Designing a nanobody against glycine cleavage system protein H

The most distinctive residue at this site is a loop phenylalanine set among aspartates, with valines and a leucine nearby, so a greasy patch sits right beside negative charge. The target is glycine cleavage system protein H from Bombilactobacillus, and the binder is a nanobody. The structures and binding outcomes here are all predictions, with no experimental affinity data behind them.

Target sequence: MADKTEEQYFWQEKLDNQHIRLGLNSAGQDEVGEVSFVDFPDDLKEVQAGDPIVSVEGAKSVTELESPIAGHVAKVNVDLLDHPEKINNDNHNDNWVIELY

Starting nanobody: QVQLQESGGGLVQAGGSLRLSCAASGSSGRLKSMGWYRQAPGKQREFVAISFQGQNYYAGSVKGRFTISRDNAKNTVYLQMNSLEPEDTAVYYCNVRQERQRYWGQGTQVTVSA

Structure prediction before any mutation:
Amino acid sequence: MADKTEEQYFWQEKLDNQHIRLGLNSAGQDEVGEVSFVDFPDDLKEVQAGDPIVSVEGAKSVTELESPIAGHVAKVNVDLLDHPEKINNDNHNDNWVIELY
Amino acid sequence: QVQLQESGGGLVQAGGSLRLSCAASGSSGRLKSMGWYRQAPGKQREFVAISFQGQNYYAGSVKGRFTISRDNAKNTVYLQMNSLEPEDTAVYYCNVRQERQRYWGQGTQVTVSA
Repeated sequence: MADKTEEQYFWQEKLDNQHIRLGLNSAGQDEVGEVSFVDFPDDLKEVQAGDPIVSVEGAKSVTELESPIAGHVAKVNVDLLDHPEKINNDNHNDNWVIELY
Repeated sequence: QVQLQESGGGLVQAGGSLRLSCAASGSSGRLKSMGWYRQAPGKQREFVAISFQGQNYYAGSVKGRFTISRDNAKNTVYLQMNSLEPEDTAVYYCNVRQERQRYWGQGTQVTVSA
């Protein structure tokens, strides 16, 4: 029996420089559906678990996704500003959202 | 409404440099990003560089040769283009974002001769 209260929407990947990248796993991609717009909250310098880190817009709704972990923001995936559909592909080099340290 | 005024394009020999400028006026609030895109004949418009949330980002093909900078007092973004190659020939477009609105300049031609 699946535990709905513990579902996570993000994969986490530790890079060689010890930074952690976050992106949507398949559950997160299913939650947001087809995406036509991606944006990031203003002043993303440091986040706590539960802080918004990305807004995605589908056909009928806007979803604000929250960080599963705390960290300092190294960078965001600005390619998603022009190519929001990449958030749903299978390549972690394309679909990542934020890099923390 | 935001209006964009681009300048600095022109003809230059390979290995040369140009500096593009784009002044934004008419904004009533903070511009979220200011950046540069380009379109060569017969190709799709591609990302060049963006200043976003206090950080600068570059396309791989220009990293190390181009430098974006922003003067917040003038609401102006610059693109310093060094070591220009014929493949950099394109119309360069300024782009800014304010909230959910994107604004584009009319473009400035950059031509790099061999």

Numbering runs sequentially along each chain, without an antibody scheme. Each candidate is compared with the parent sequence, meaning the best design so far.

At the start, the nanobody's CDR2 covers the greasy patch, with Phe52 against the target's Phe40, Val76, Val78 and Leu81, and Tyr57 alongside. The binder's Lys32, Arg100 and Arg102 pair with acidic target residues, and its framework Tyr37 hydrogen-bonds to the target's Asp82.

The first candidate, Arg100→Gln in CDR3, is predicted to impair binding. The arginine lies against the target's Phe37 and forms a salt bridge with Glu57. Glutamine is shorter and uncharged, so it probably cannot do both jobs, though this candidate's placement is too uncertain to show its contacts.

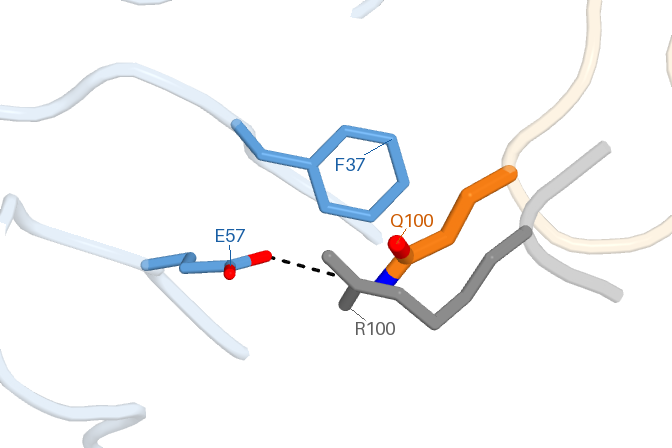
Arg100→Gln beside the target's Phe37 and Glu57, with the old side chain in gray, the new one in orange and target residues in blue. The close-ups each come from a single predicted structure, whose polar contacts are dashed; a bond that most other predictions lack is treated as absent in the text.

With Tyr57→Leu in CDR2, the nanobody is expected to be a weaker binder. The tyrosine rests on the target's Lys75 and Val78 and hydrogen-bonds to the backbone of Val76. Leucine keeps the hydrophobic character but lacks the broad ring and the hydroxyl, which may be why no reliable binding geometry emerges.

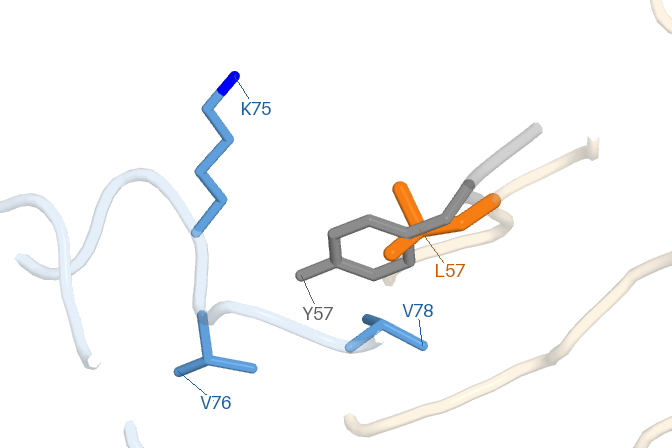
Tyr57→Leu with the target's Lys75, Val76 and Val78.

Pairing Arg30→Asn in CDR1 with Tyr57→Leu is predicted to impair binding severely, again without a dependable model of the complex. Arg30 only grazes the target's Asp43. The drop is larger than with the leucine alone, so losing a positive charge near this acidic loop may add to the cost.

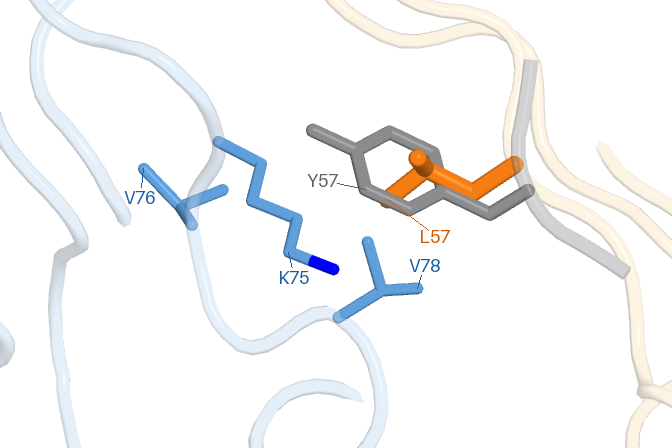
Tyr57→Leu, one replacement of the pair, near the target's Lys75, Val76 and Val78.

Tyr57→Ile gives what is expected to be a much weaker binder. Isoleucine branches close to the backbone and seems poorly shaped to span the target's Lys75 and Val78, and its side chain cannot hydrogen-bond to Val76. With the docking unresolved, that remains an inference.

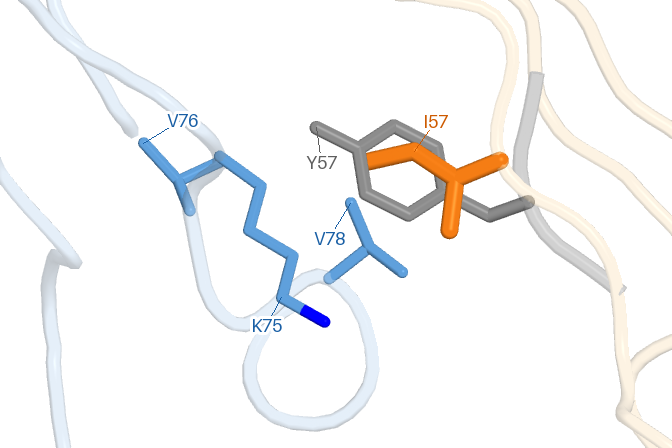
Tyr57→Ile shown against the target's Lys75, Val76 and Val78.

The combination of Phe52→Tyr and Tyr57→Lys is predicted to impair binding. Tyr52 keeps the phenylalanine's hydrophobic contacts and adds a hydrogen bond to the target's Asp39. Lys57 touches Val78 and forms a salt bridge with Asp79, while the binder's Gln55 takes over the contacts with Lys75 and the Val76 backbone. These gains apparently fail to make up for the ring at 57, although the two replacements are not separated here. The starting design remains the parent sequence.

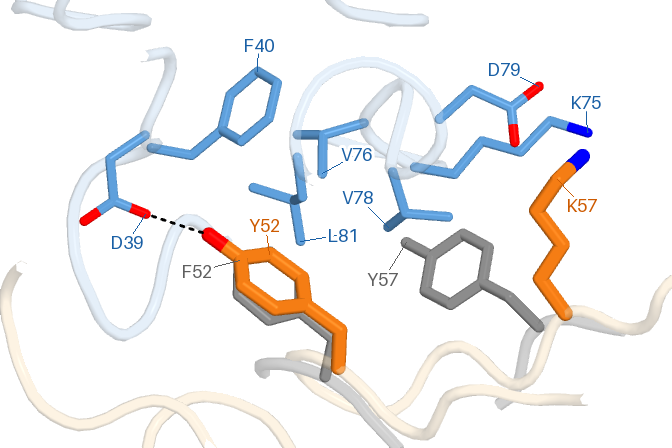
Phe52→Tyr and Tyr57→Lys among the target's Asp39, Phe40, Lys75, Val76, Val78, Asp79 and Leu81.

Phe52→Tyr together with Glu99→Gly in CDR3 is predicted to improve binding. The ring at 52 still covers the target's Phe40, Val76, Val78 and Leu81, and the tyrosine now hydrogen-bonds to Asp39 and the Phe40 backbone, a good match for a greasy patch with a polar rim. Glu99 only brushes Asp39, and glycine makes no lasting contact, but removing one acid from beside another may relieve repulsion. Either replacement could be responsible, and both enter the parent sequence.

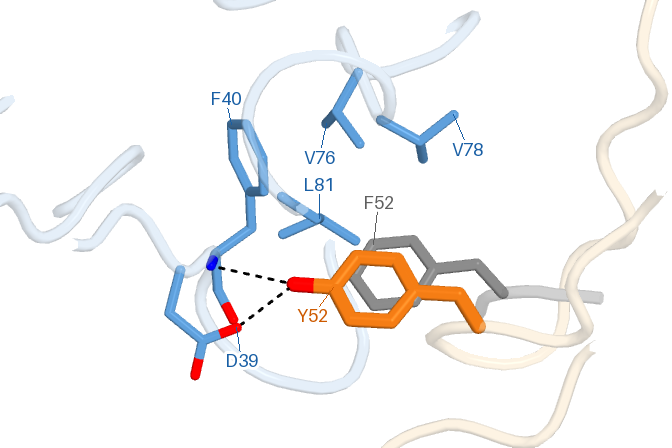
Phe52→Tyr with the target's Asp39, Phe40, Val76, Val78 and Leu81.

Gly54→Glu in CDR2 is predicted to leave binding about the same. The glycine has no regular partner, and the glutamate only just reaches the target's Lys45, while the binder's Arg97 picks up a hydrogen bond to the Val38 backbone. Position 54 looks peripheral, and the replacement is not kept at this stage.

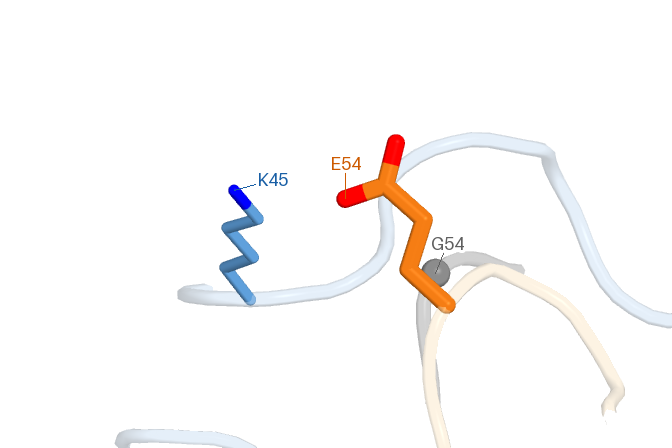
Gly54→Glu near the target's Lys45.

On the Tyr52 and Gly99 background, Tyr57→Leu is expected to make a far weaker binder. Leucine still touches the target's Val78 but loses Lys75. The tyrosine in this parent sequence shows no hydrogen bond to Val76, which suggests that the ring's reach matters in its own right.

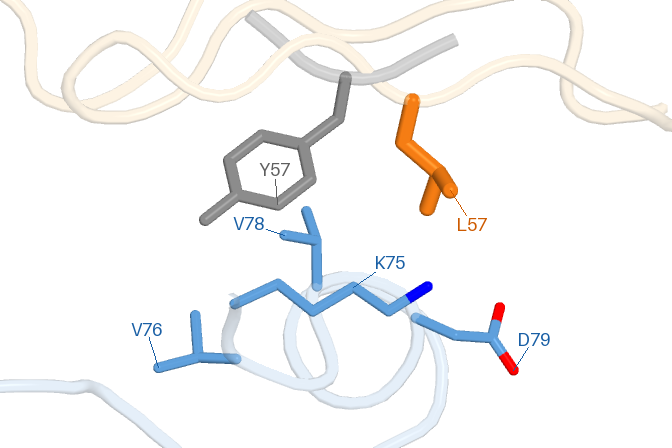
Tyr57→Leu alongside the target's Lys75, Val76, Val78 and Asp79.

A weaker binder is expected from Tyr52→Leu with Arg97→Asp. Leu52 only skims the hydrophobic patch and loses the hydrogen bonds to the target's Asp39 and Phe40. Arg97, in CDR3, lightly touches the target's Phe37, Val38, Asp39 and Leu81, whereas aspartate keeps only a faint Leu81 contact and brings negative charge to an acidic surface. Elsewhere, the binder's Arg45 pairs with Asp82 and Arg102 meets Leu81, but Tyr37 loses its hydrogen bond to Asp82. Both replacements plausibly contribute.

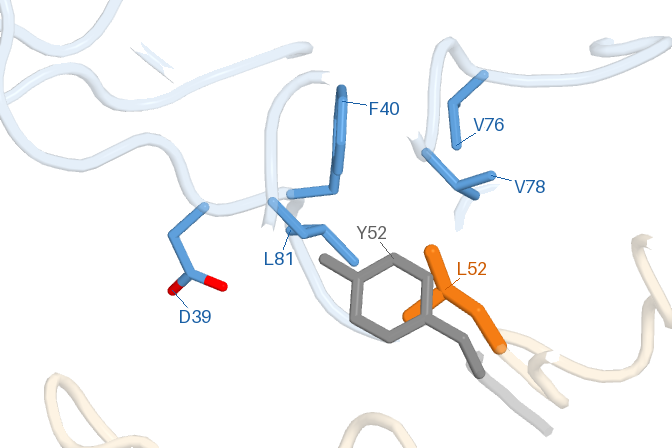
Tyr52→Leu over the target's Asp39, Phe40, Val76, Val78 and Leu81.

Arg97→Pro plus Gly99→Ser is predicted to impair binding sharply, leaving the nanobody without a trustworthy position on the target. Neither original residue makes a firm contact in the parent sequence, so lost contacts explain little. Proline restricts the backbone and serine is less flexible than glycine, so a change in the shape of CDR3 is one possibility.

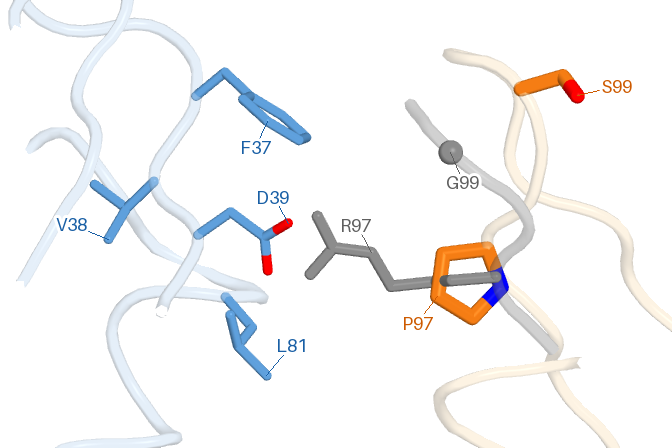
Arg97→Pro and Gly99→Ser, overlaid on the parent sequence's pose, with the target's Phe37, Val38, Asp39 and Leu81.

Next comes Tyr57→Pro, which is expected to yield a weaker binder. Proline retains contact with the target's Val78 and gives up Lys75. As in the Lys57 candidate, the binder's Gln55 steps in against Lys75 and bonds to the Val76 backbone, which may explain why the loss is milder than with leucine on this background.

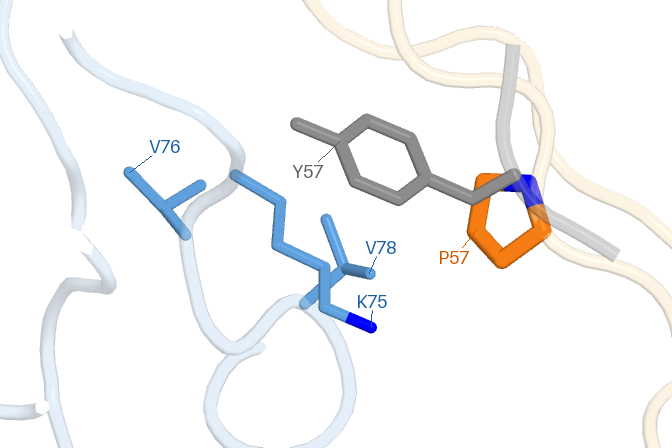
Tyr57→Pro next to the target's Lys75, Val76 and Val78.

For Tyr52→His with Arg97→Lys, the prediction is badly impaired binding. Both replacements look conservative, but histidine is smaller and more polar than tyrosine, and probably a poor cover for the target's Phe40, Val76, Val78 and Leu81. Lysine keeps the charge at 97 but has fewer ways to hydrogen-bond. The complex is too uncertain to divide the blame.

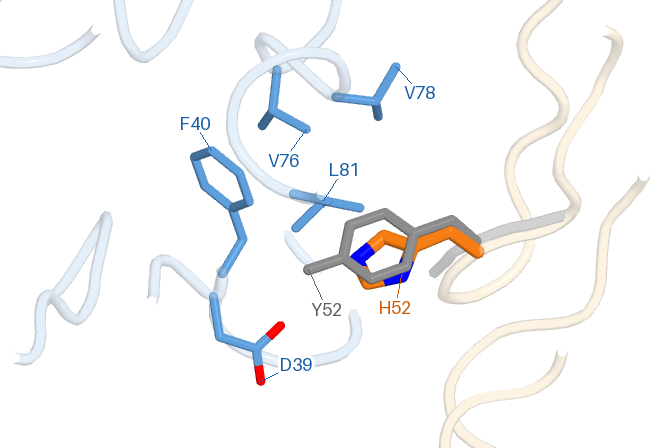
Tyr52→His, superimposed on the parent sequence's pose, with the target's Asp39, Phe40, Val76, Val78 and Leu81.

The candidate carrying Lys32→Ile and Tyr57→His is expected to be a much weaker binder and has no convincing docked arrangement. Lys32, in CDR1, forms salt bridges with the target's Asp39 and Asp42 and hydrogen-bonds to the Phe40 backbone, none of which an isoleucine side chain can do. Histidine also shrinks the ring facing Lys75 and Val78, so the loss cannot be assigned to Lys32 alone.

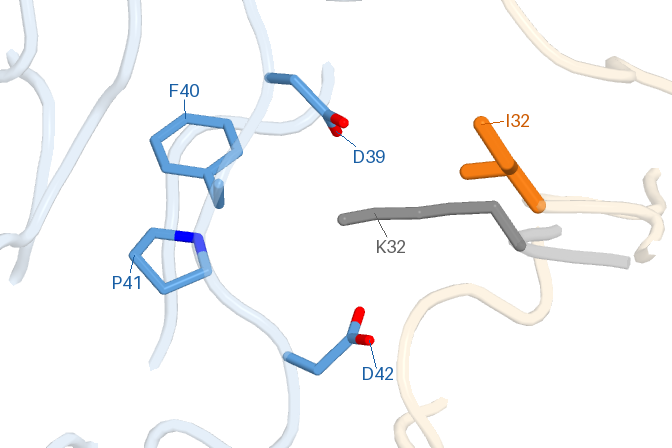
Lys32→Ile by the target's Asp39, Phe40, Pro41 and Asp42.

Combining Gly54→Glu with Arg102→Gln in CDR3 is predicted to improve binding. Neither new side chain holds a consistent contact, and the salt bridge from Arg102 to the target's Asp82 disappears, while the binder's Tyr57 gains contact with Val76. Since Gly54→Glu alone made little difference, the benefit probably comes from Gln102 or from the pairing, though the contacts do not clearly explain it. Both replacements join the parent sequence.

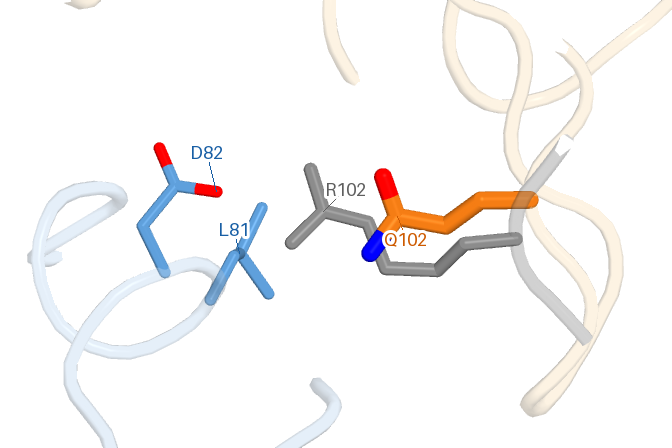
Arg102→Gln near the target's Leu81 and Asp82.

Tyr52→Val with Arg100→Phe is predicted to impair binding heavily. Valine is probably too small to cover the hydrophobic patch, and its side chain cannot bond to the target's Asp39 or Phe40. Phenylalanine at 100 might still lie against Phe37 but cannot form the salt bridge with Glu57. No dependable structure is available to test either explanation.

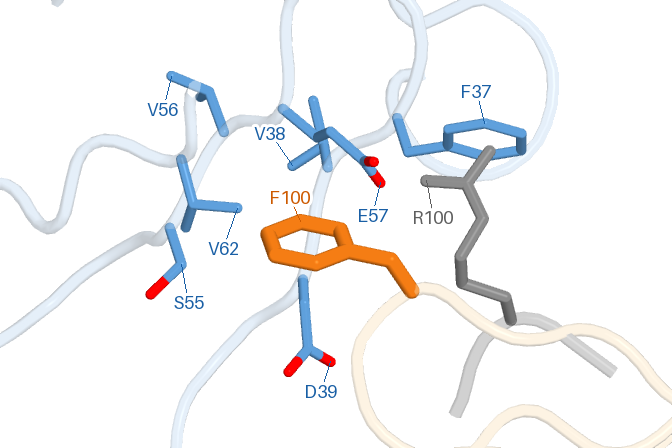
Arg100→Phe with the target's Phe37 and Glu57 and their neighbors.

A far weaker binder is also expected with Tyr52→Trp and Gly99→Val, and its placement is unresolved. Tryptophan is aromatic but bulkier, and lacks the hydroxyl suited to the target's Asp39 and Phe40 backbone. Valine adds a branched side chain where glycine just brushes Phe37. Crowding at either position could be the cause.

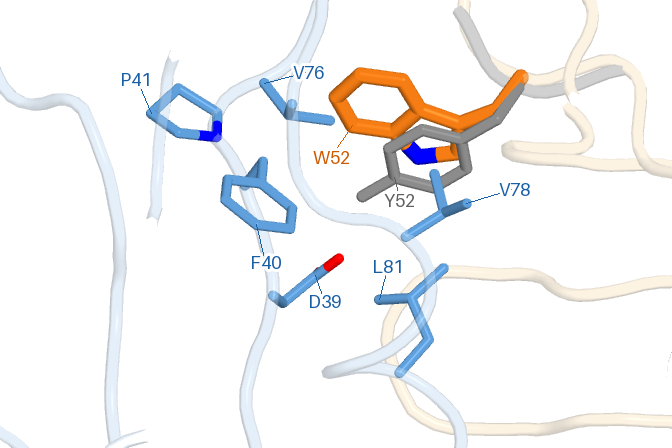
Tyr52→Trp, laid over the parent sequence's pose, with the target's Asp39, Phe40, Pro41, Val76, Val78 and Leu81.

With Gln53→Leu in CDR2, the nanobody is expected to be a stronger binder. Glutamine hydrogen-bonds to the backbone of the target's Phe40 and Pro41, whereas leucine simply rests against Asp42. Trading hydrogen bonds for that contact is not an obvious gain, but bonds at an interface edge compete with water, and a nonpolar side chain may cost less to bury. Leu53 is carried into the parent sequence.

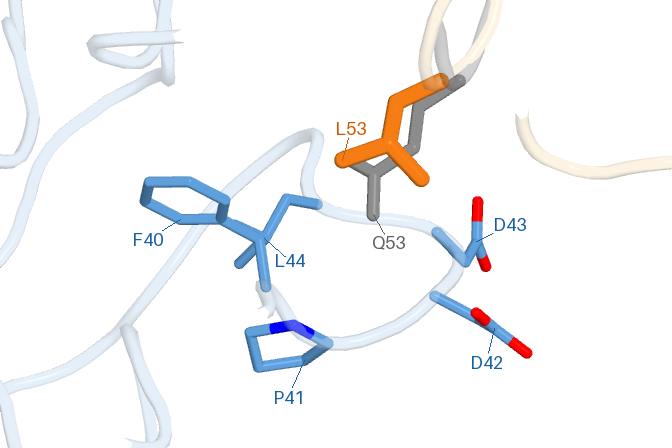
Gln53→Leu along the target's loop from Phe40 to Leu44.

Gly99→Leu is predicted to impair binding. Leucine touches the target's Phe37 as lightly as glycine does, and the losses appear elsewhere. The binder's Ile50 leaves Val78, Arg97 loses a hydrogen bond to the Leu81 backbone, and Arg100 no longer lies closely against Glu57. The added bulk or reduced flexibility probably shifts CDR3 and the way the nanobody sits.

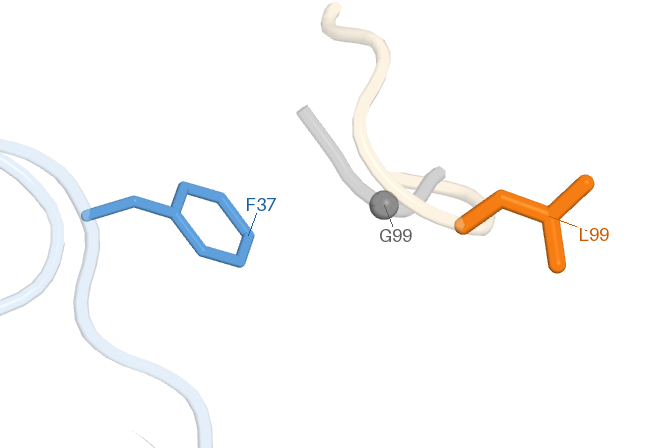
Gly99→Leu beside the target's Phe37.

The best design overall carries Phe52→Tyr, Gln53→Leu, Gly54→Glu, Glu99→Gly and Arg102→Gln. It is expected to be a much stronger binder than the starting nanobody, and its interface is modelled with confidence.

Final nanobody: QVQLQESGGGLVQAGGSLRLSCAASGSSGRLKSMGWYRQAPGKQREFVAISYLEQNYYAGSVKGRFTISRDNAKNTVYLQMNSLEPEDTAVYYCNVRQGRQQYWGQGTQVTVSA

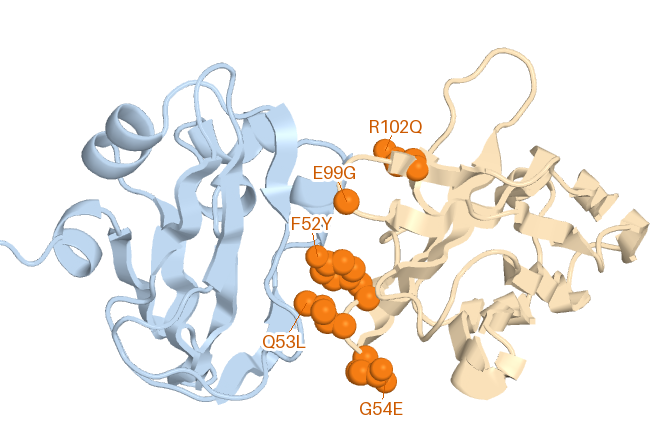
The whole final complex, with the target in pale blue, the binder in pale orange and the side chains that differ from the start as orange spheres.

For this target, the predictions favor a pair of tyrosines in the binder's CDR2. Tyr52 covers the target's Phe40, Val76, Val78 and Leu81 while bonding to Asp39 and the Phe40 backbone, and Tyr57 spans Lys75, Val76 and Val78. Every candidate that replaces either tyrosine fares worse, although at 52 a second replacement always comes with it. Beside them, leucine is preferred to glutamine at 53, and 54 accepts glycine or glutamate.

Around that core, the predictions favor long, positive side chains that reach the target's acids: Lys32 for Asp39 and Asp42, Arg100 for Glu57 and the neighboring Phe37, and Arg97, which in the final model lies against Leu81 and pairs with Asp82 near the binder's Tyr37. Of these, only Arg100 is tested alone, and not every salt bridge is needed, as Gln102 shows. The changes to avoid are giving up either tyrosine ring, removing the charge at 32, 97 or 100, and putting a bulky side chain in place of Gly99.